Side-chain replacements in a nanobody against a putative transcriptional regulator from Chitinophaga

The nanobody covers a largely hydrophobic surface of its target, a putative transcriptional regulator from Chitinophaga. The surface comprises an exposed strand edge, a neighbouring helix and surrounding loops that carry several acidic residues. All structures and binding effects described here are computed, and none is measured.

Target sequence: MVSLSPGILLIADPFLKDQNFARTVVLLCEHQEDKGSFGFVINKVFDQHLNDLVPEVLINDIKIYYGGPVQIDTIHFIHQQPELIRGGFEISQGVYWGGEFDQVVSLINSGRLDLNKIKFFIGYSGWSGGQLENELNDKSWILSESNVPLVFEEKEQNIWPQALKNLGSNFAIMANFPIDPLLN

Starting nanobody sequence: QVQLQESGGGLVQAGGSLRLSCAASGHLFFIHTMGWFRQAPGKEREFVGAINWKGGSTSYADSVKDRFTISRDNAKNTVYLEMNNLKPEDTAVYYCAAERRIDIIGGPSVTKDYWGQGTQVTVSS

Computed backbone of the complex, before any changes:
């Protein structure tokens, strides 16, 4: 049984109609029942790259993801290389949120950072106390245990269906449901 | 990536009114502030007024307070400058400006300013 905790995945129900979250997967980064939660949508690509927003970054094809509707003017990152990037907060076993960004820039520009172990977001997804629990009761989300390869290595268009398939045959069928025409 | 196009300038008699428009296009996602500057011949460019894009709060230079009003139409991505009780000293090229701001967790903010090409306002006595 999967419970709400940092590092789990929230998989949007196939019929979730919210344009911000339809067919998305959220990596939950913090959860406190009485104070709220936050996380990042991991499978929505933003239409600009990191270098377009941060010219100091010299590599021009690093993707940014749309992490959610809160503070859409703020860049966040998650990574798996705490030996190279100081600071930040561990979400779950070896995955960190944030850190010293000047180190990130230097490591990218010198080719010393494994780009398969870092992911950048604009904005985040937030829930007030009790809100995420209510959304679970309304069956808006399917919970999944942590899946680091899915978060960092899978192609964004495959993340939602693959997350469902990983849960078993009943959920694999749901991955083939058509997109709700009202959301198009 | 952000383009600003002013319109509405022209010749007006002292005491008259004029409305300038600034249409914004391109990548507006990160725009925090839009506003107006002006430059009279032989003088430095000076601040006229600005509007916070998301919160809607406005600020004005003392020289134009109570005579000029900034407003916006989010559906058209347009900012307006309503100029009333115009004086010959208001004669200038008026520039629309926008500030892009991106915050970074664990780092400094990244900012960039965008400018229109300007529109001439001439106030005759």
């Amino acid at each position: 049984m999967v419970s709400l905790s940092p590092g789990i995945l929230l998989i949007a129900d196939p019929f979730l109609k919210d344009q911000n979250f339809a067919r998305t997967v959220v990596l939950l980064c913090e959860h406190q029942e009485d104070k709220g939660s936050f996380g990042f949508v991991i499978n929505k690509v933003f239409d600009q790259h990191l270098n377009d927003l941060v010219p100091e970054v010299l590599i021009n094809d690093i993707k940014i993801y749309y992490g959610g509707p809160v503070q859409i003017d703020t860049i966040h990152f998650i990574h798996q290389q705490p030996e190279l990037i100081r600071g930040g907060f561990e979400i779950s076993q070896g995955v960190y949120w944030g850190g010293e960004f000047d180190q990130v820039v230097s490591l990218i520009n010198s080719g010393r950072l494994d780009l398969n172990k870092i992911k950048f977001f604009i904005g985040y997804s937030g829930w007030s106390g009790g809100q995420l629990e209510n959304e679970l009761n309304d069956k808006s989300w399917i919970l999944s245990e942590s899946n680091v390869p899915l978060v960092f290595e899978e192609k964004e268009q495959n993340i939602w269906p693959q997350a469902l398939k990983n849960l078993g045959s009943n959920f694999a069928i749901m991955a083939n449901f058509p997109i709700d025409p009202l959301l198009n | 990536q952000v383009q600003l196009q002013e319109s509405g300038g022209g010749l007006v008699q002292a005491g008259g009114s004029l409305r300038l428009s600034c249409a914004a296009s391109g990548h507006l996602f990160f725009i925090h502030t839009m506003g107006w500057f002006r430059q009279a011949p032989g003088k430095e460019r000076e601040f006229v007024g600005a509007i916070n894009w998301k919160g809607g709060s406005t600020s004005y230079a003392d020289s134009v307070k109570d005579r000029f009003t900034i407003s916006r139409d989010n559906a058209k991505n347009t900012v307006y400058l309503e100029m009333n009780n115009l004086k010959p000293e208001d004669t200038a090229v008026y520039y629309c400006a926008a500030e892009r701001r991106i915050d970074i967790i664990g780092g400094p903010s990244v900012t960039k300013d965008y400018w229109g090409q300007g529109t001439q306002v001439t106030v005759s006595s």

Numbering is sequential along each chain and follows no antibody scheme. In the starting model, CDR3 residues D103, I105 and G106 form backbone hydrogen bonds with target D73, I75 and F101, while binder I102 and I104 meet nonpolar side chains nearby. CDR1 places F29 and F30 against target F46. Each mutant is made from, and compared with, the best design so far, called the template. Replacements always refer to the binder.

The F29A/I102L/I105L mutant looks, in prediction, like a worse binder than the template. Binder F29 originally rests on target F46 and I72, and the two isoleucines flank the paired strand. Alanine removes a ring, and leucine lacks the β-branching that favors an extended backbone. Either loss could matter, but the mutant cannot be placed reliably, so its contacts are unknown.

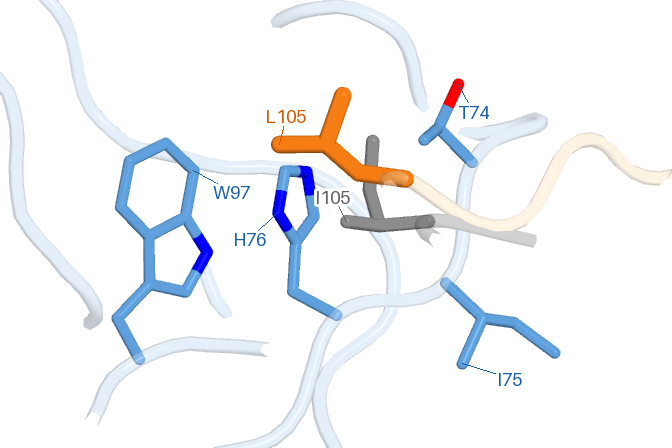
I105L beside target T74, I75, H76 and W97, with the old side chain gray, the new one orange and target residues blue. Dashes in these pictures mark polar contacts in a single prediction; only those that persist from model to model count as bonds in the text.

When placed in the template, F29G/F30R/G106P is predicted to be unfavorable to binding. Binder F30 normally sits among target F46, L53, D73 and I122, a mostly nonpolar setting for arginine. Binder G106 bonds to the backbone of target F101, and proline would restrict that segment and remove its amide hydrogen. These explanations are inferences, since no dependable bound model emerges.

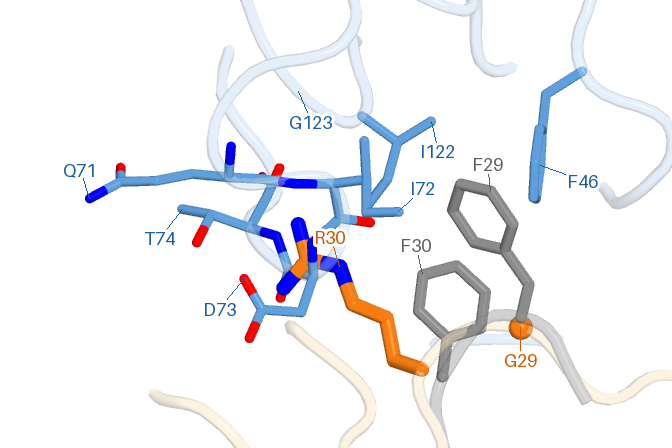
F30R and F29G laid onto the template's pose, near target F46, I72, D73 and I122.

The I102L/G107A pair compromises predicted affinity for the target. In the template, I102 lies against target L53 and I75, while G107 only grazes target F101. The mutant's placement is uncertain, but as leucine preserves hydrophobicity, the cost may lie in side-chain shape or in lost glycine flexibility.

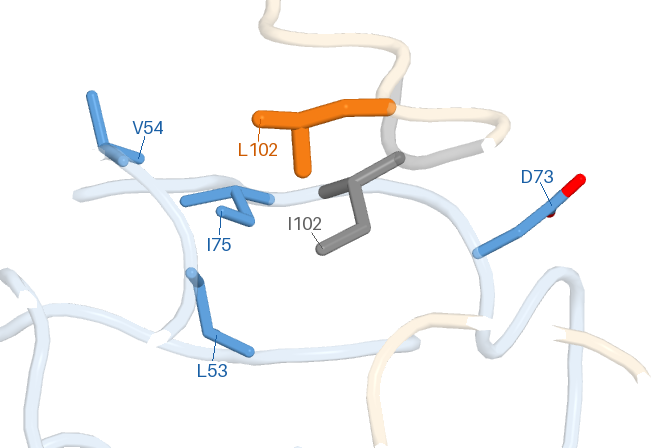
I102L with target L53, V54, D73 and I75.

The R101Y/I105Y mutant is modelled as a worse binder than the template. Binder R101 scarcely reaches target D73, whereas binder I105 contacts target T74 and H76. Two tyrosine rings may be hard to accommodate in this loop, although the new contacts are unresolved.

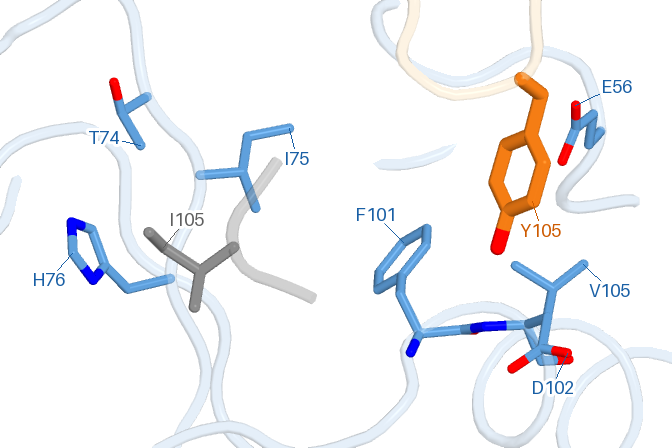
I105Y laid onto the template's pose, near target T74, I75, H76 and F101.

It seems from the calculation that F30Y/G106W is unfavorable to binding. Tyrosine adds a hydroxyl to the ring lodged by target F46, L53 and I122, and tryptophan adds bulk where the loop approaches the backbone of target F101. Without a trustworthy complex, hydroxyl burial and crowding remain only possibilities.

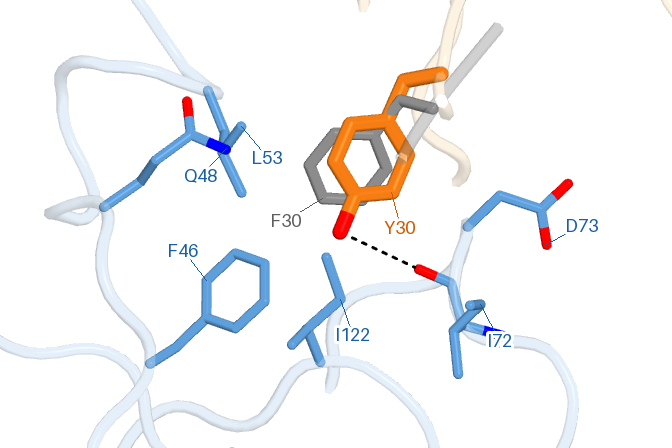
F30Y with target F46, L53, D73 and I122.

The F30Y/I104W pair is expected to compromise affinity. The same hydroxyl now accompanies a large indole in place of the isoleucine that fits against target V54, I75 and F101. Both replacements disturb nonpolar contact sites, and the mutant takes no well-defined position on the target.

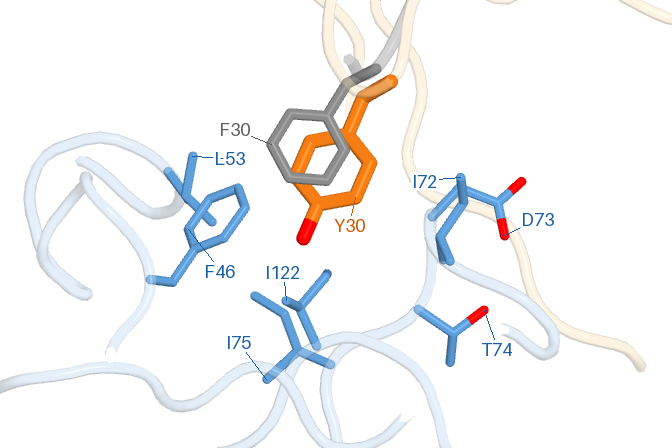
F30Y laid onto the template's pose, among target F46, L53, I75 and I122.

The H27L/R100V/D103L mutant looks computationally like a worse binder than the template. Binder H27 originally hydrogen-bonds to target D47 and Q48, and binder R100 to the backbone of target D52 and L53. Aliphatic side chains cannot supply such bonds, which may outweigh removing the negative charge of binder D103 beside target D73. The new arrangement remains undetermined.

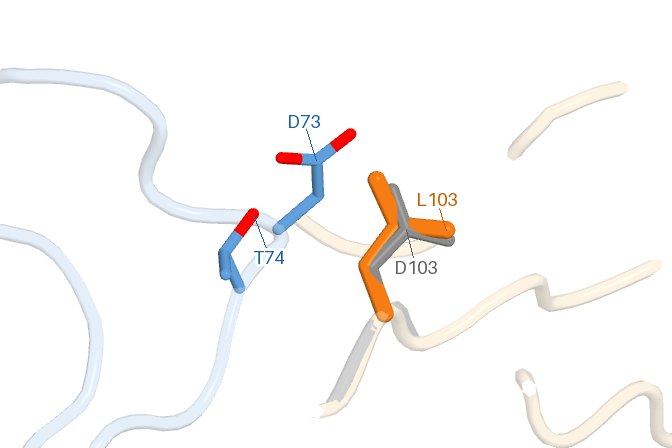
D103L beside target D73 and T74.

Introducing F30Y/I105V/G107K is computed to be unfavorable to binding. Besides the added hydroxyl, it shortens the side chain lying on target T74 and H76 and puts a long, charged residue at a glycine near target F101. The model is too uncertain to separate these effects.

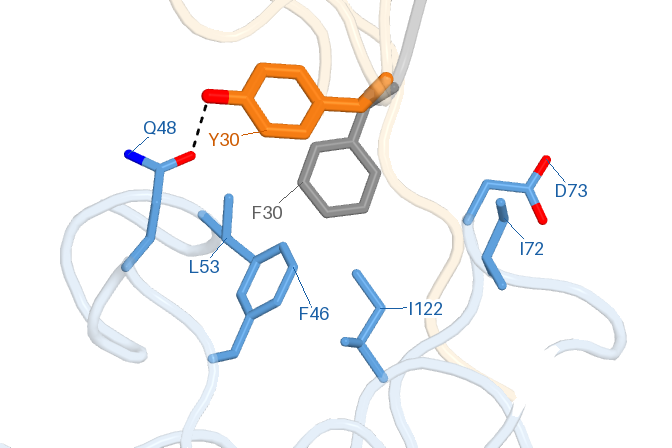
F30Y near target F46, Q48, L53 and I122.

The I104L/G107I pair lowers predicted affinity, so the starting design remains the template. Leucine alters the shape presented to target V54, I75 and F101, and isoleucine restricts a flexible loop position. Either may spoil the fit, but no reliable structure shows how.

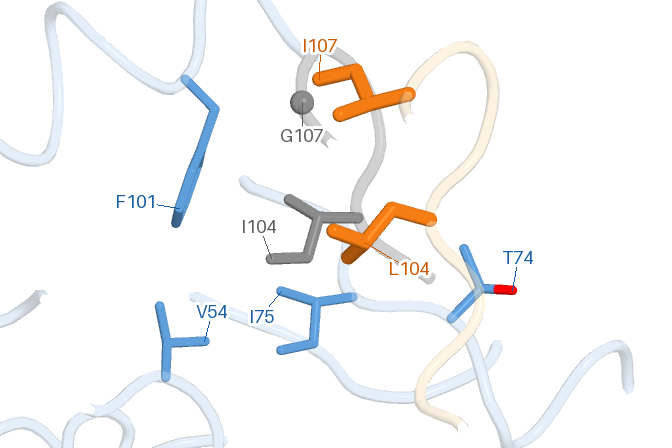
I104L and G107I laid onto the template's pose, with target V54, T74, I75 and F101.

The D103Y/I105H mutant is predicted to be a better binder and becomes the template. Both positions keep their backbone hydrogen bonds. Binder Y103 removes the like-charge pairing with target D73 and lies against both that residue and target T74. Binder H105 retains contact with target H76 and exchanges target T74 for W97. Relief of repulsion and new aromatic packing plausibly outweigh the loss of binder H27's hydrogen bond and packing with target Q48, though neither replacement can be credited alone.

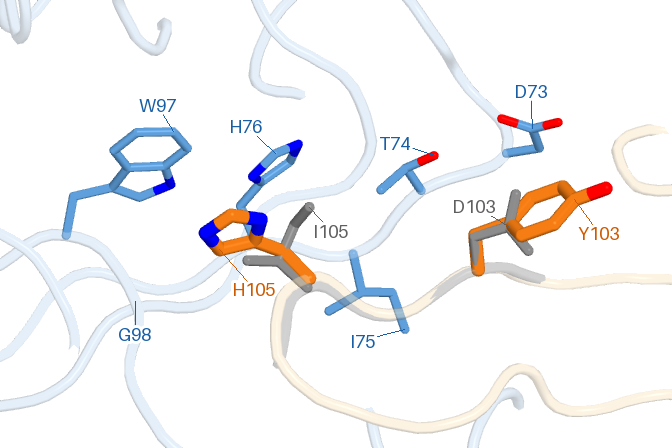
D103Y and I105H with target D73, T74, I75, H76 and W97.

It seems from the model that H27Y/H105F, placed in this template, is favorable to binding, and both replacements are carried forward. Where binder H27 only brushes target Q48, the tyrosine lies against target D47 and Q48 and hydrogen-bonds to the aspartate. Binder F105 keeps the histidine's contacts and adds target F89 and G98. Fuller coverage at either site could account for the gain.

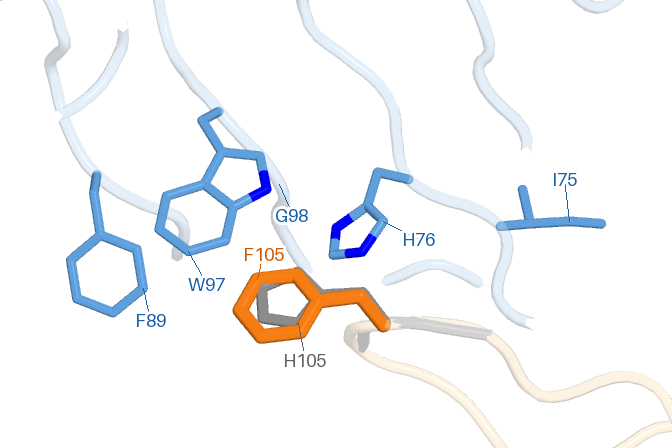
H105F with target I75, H76, F89, W97 and G98.

The F29L/G55D/F105H combination boosts predicted affinity and becomes the template. Binder L29 touches target F46 and I72 as phenylalanine does, and position 55 in CDR2 makes no persistent target contact before or after. Restoring H105 gives up target F89 and G98, and binder I104 loses its packing with target I75. The contacts do not explain this improvement, and they caution against crediting F105 for the previous one.

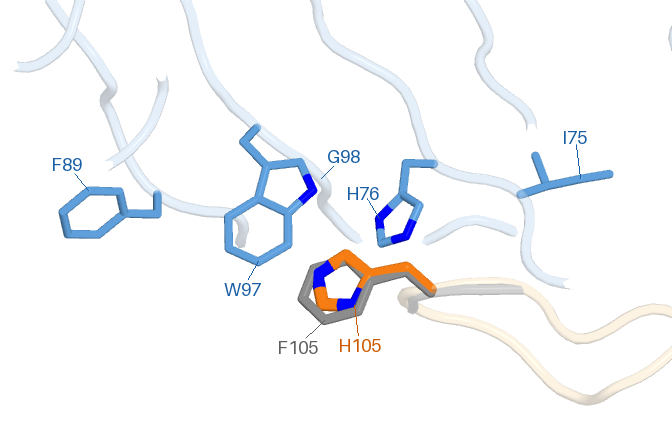
F105H with target I75, H76, F89, W97 and G98.

The F30W/Y103K/I104P mutant looks, as modelled, like a worse binder than the template. Binder W30 keeps the phenylalanine's neighbours and adds a hydrogen bond to the backbone of target I72. However, binder K103 retains only its backbone bonds, P104 loses target V54, and L29 loses target F46. Reduced packing probably costs more than the new bond, or a positive charge near target D73, can repay.

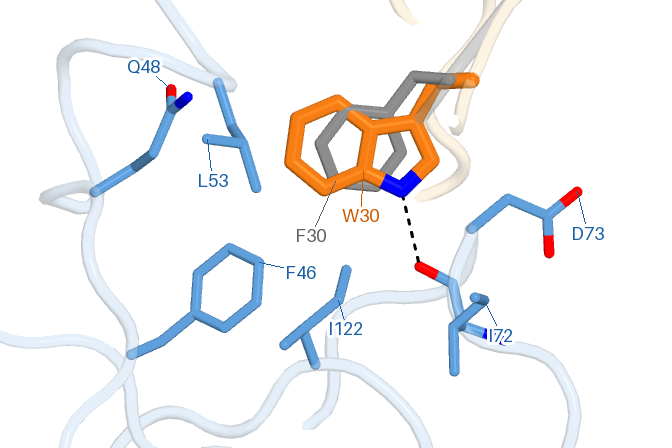
F30W among target F46, L53, I72, D73 and I122.

Placed in the template, Y27F/I104R is predicted to be strongly unfavorable to binding. Phenylalanine removes the hydroxyl from a residue that hydrogen-bonds to target D47, and arginine brings charge to the nonpolar contact with target V54 and F101. Burying that charge would be costly, although no credible bound arrangement is available to confirm this.

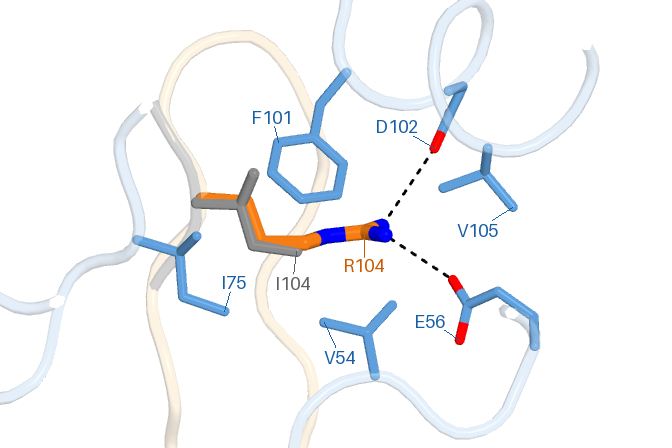
I104R near target V54, E56, I75, F101 and D102.

The Y103N/I104F pair severely compromises computed affinity. Binder N103 keeps the backbone pairing and trades packing against target D73 for a hydrogen bond to it, while F104 reaches target I75 as well as V54 and F101. Elsewhere, binder G106 loses its backbone bond to target F101, and binder V110 leaves target V54. The larger ring may displace the rest of the loop, so that local gains come at a greater cost further along.

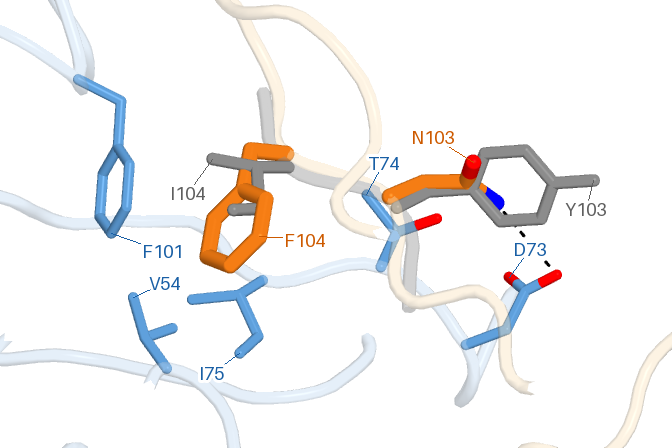
Y103N and I104F with target V54, D73, T74, I75 and F101.

The Y27K/I104Y mutant is predicted to be a far worse binder than the template. Lysine could complement target D47 in charge, but it removes the ring lying on target D47 and Q48. Tyrosine puts a bulky ring with a polar tip where isoleucine meets target V54 and F101. Both are plausible liabilities, and the resulting contacts cannot be assigned.

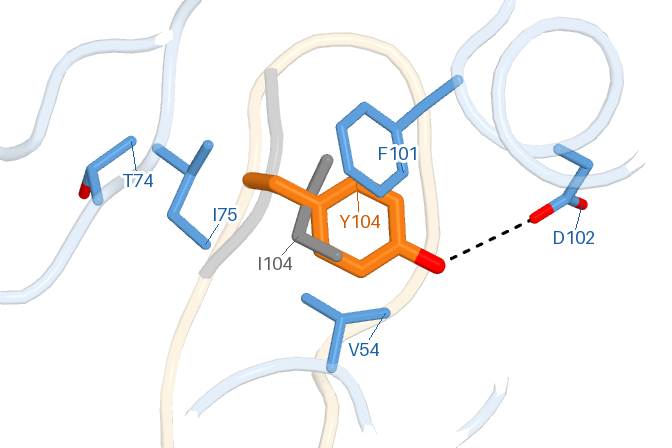
I104Y near target V54, I75, F101 and D102.

It seems from the calculation that L29V/I104F is highly unfavorable to binding. Valine shortens the reach toward target F46 and I72, and the mutant has no convincing placement. A second large decline involving I104F, now with a different partner, suggests that the ring fits poorly, without isolating its effect.

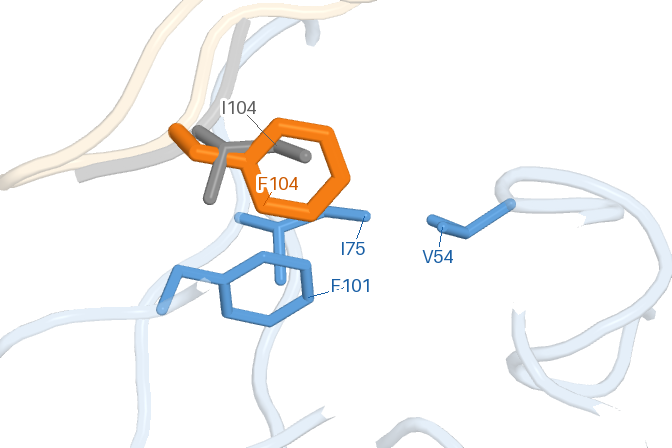
I104F with target V54, I75 and F101.

The best design overall is the template produced by F29L/G55D/F105H, which differs from the start by H27Y, F29L, G55D, D103Y and I105H. It is predicted to bind far better than the starting nanobody, with moderate confidence in the modelled interface.

Final sequence: QVQLQESGGGLVQAGGSLRLSCAASGYLLFIHTMGWFRQAPGKEREFVGAINWKDGSTSYADSVKDRFTISRDNAKNTVYLEMNNLKPEDTAVYYCAAERRIYIHGGPSVTKDYWGQGTQVTVSS

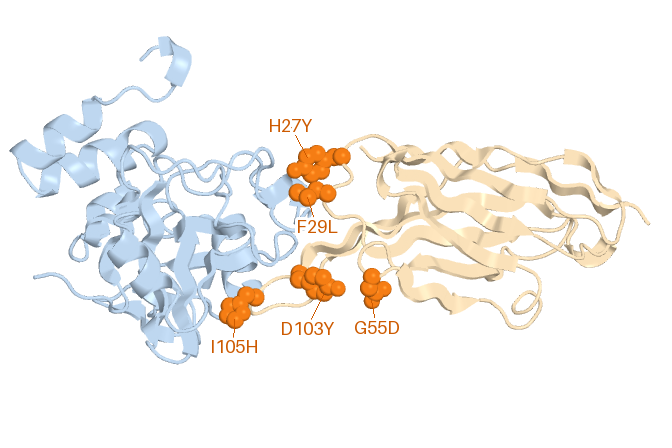
The final complex, with the target pale blue, the binder pale orange and side chains that differ from the start as orange spheres.

Against this target, the predictions favor a CDR3 whose backbone pairs with target D73, I75 and F101 through binder positions 103, 105 and 106. They favor tyrosine over aspartate at 103, beside target D73, and histidine or phenylalanine at 105, against target H76 and W97. Binder I102, I104 and V110 supply aliphatic packing around target L53 and V54, and binder R100 bonds to the backbone of target D52. In CDR1, the preferred residues are a hydrogen-bonding tyrosine at 27, leucine or phenylalanine at 29, and phenylalanine at 30. Binder D55 has no evident interface role.

The predictions disfavor replacing binder I104, especially with an aromatic or charged residue, as well as shrinking position 29 below leucine, altering F30, or adding side chains at G106 and G107. Because every mutant combines replacements, these preferences reflect patterns across mutants and are not established for any single residue.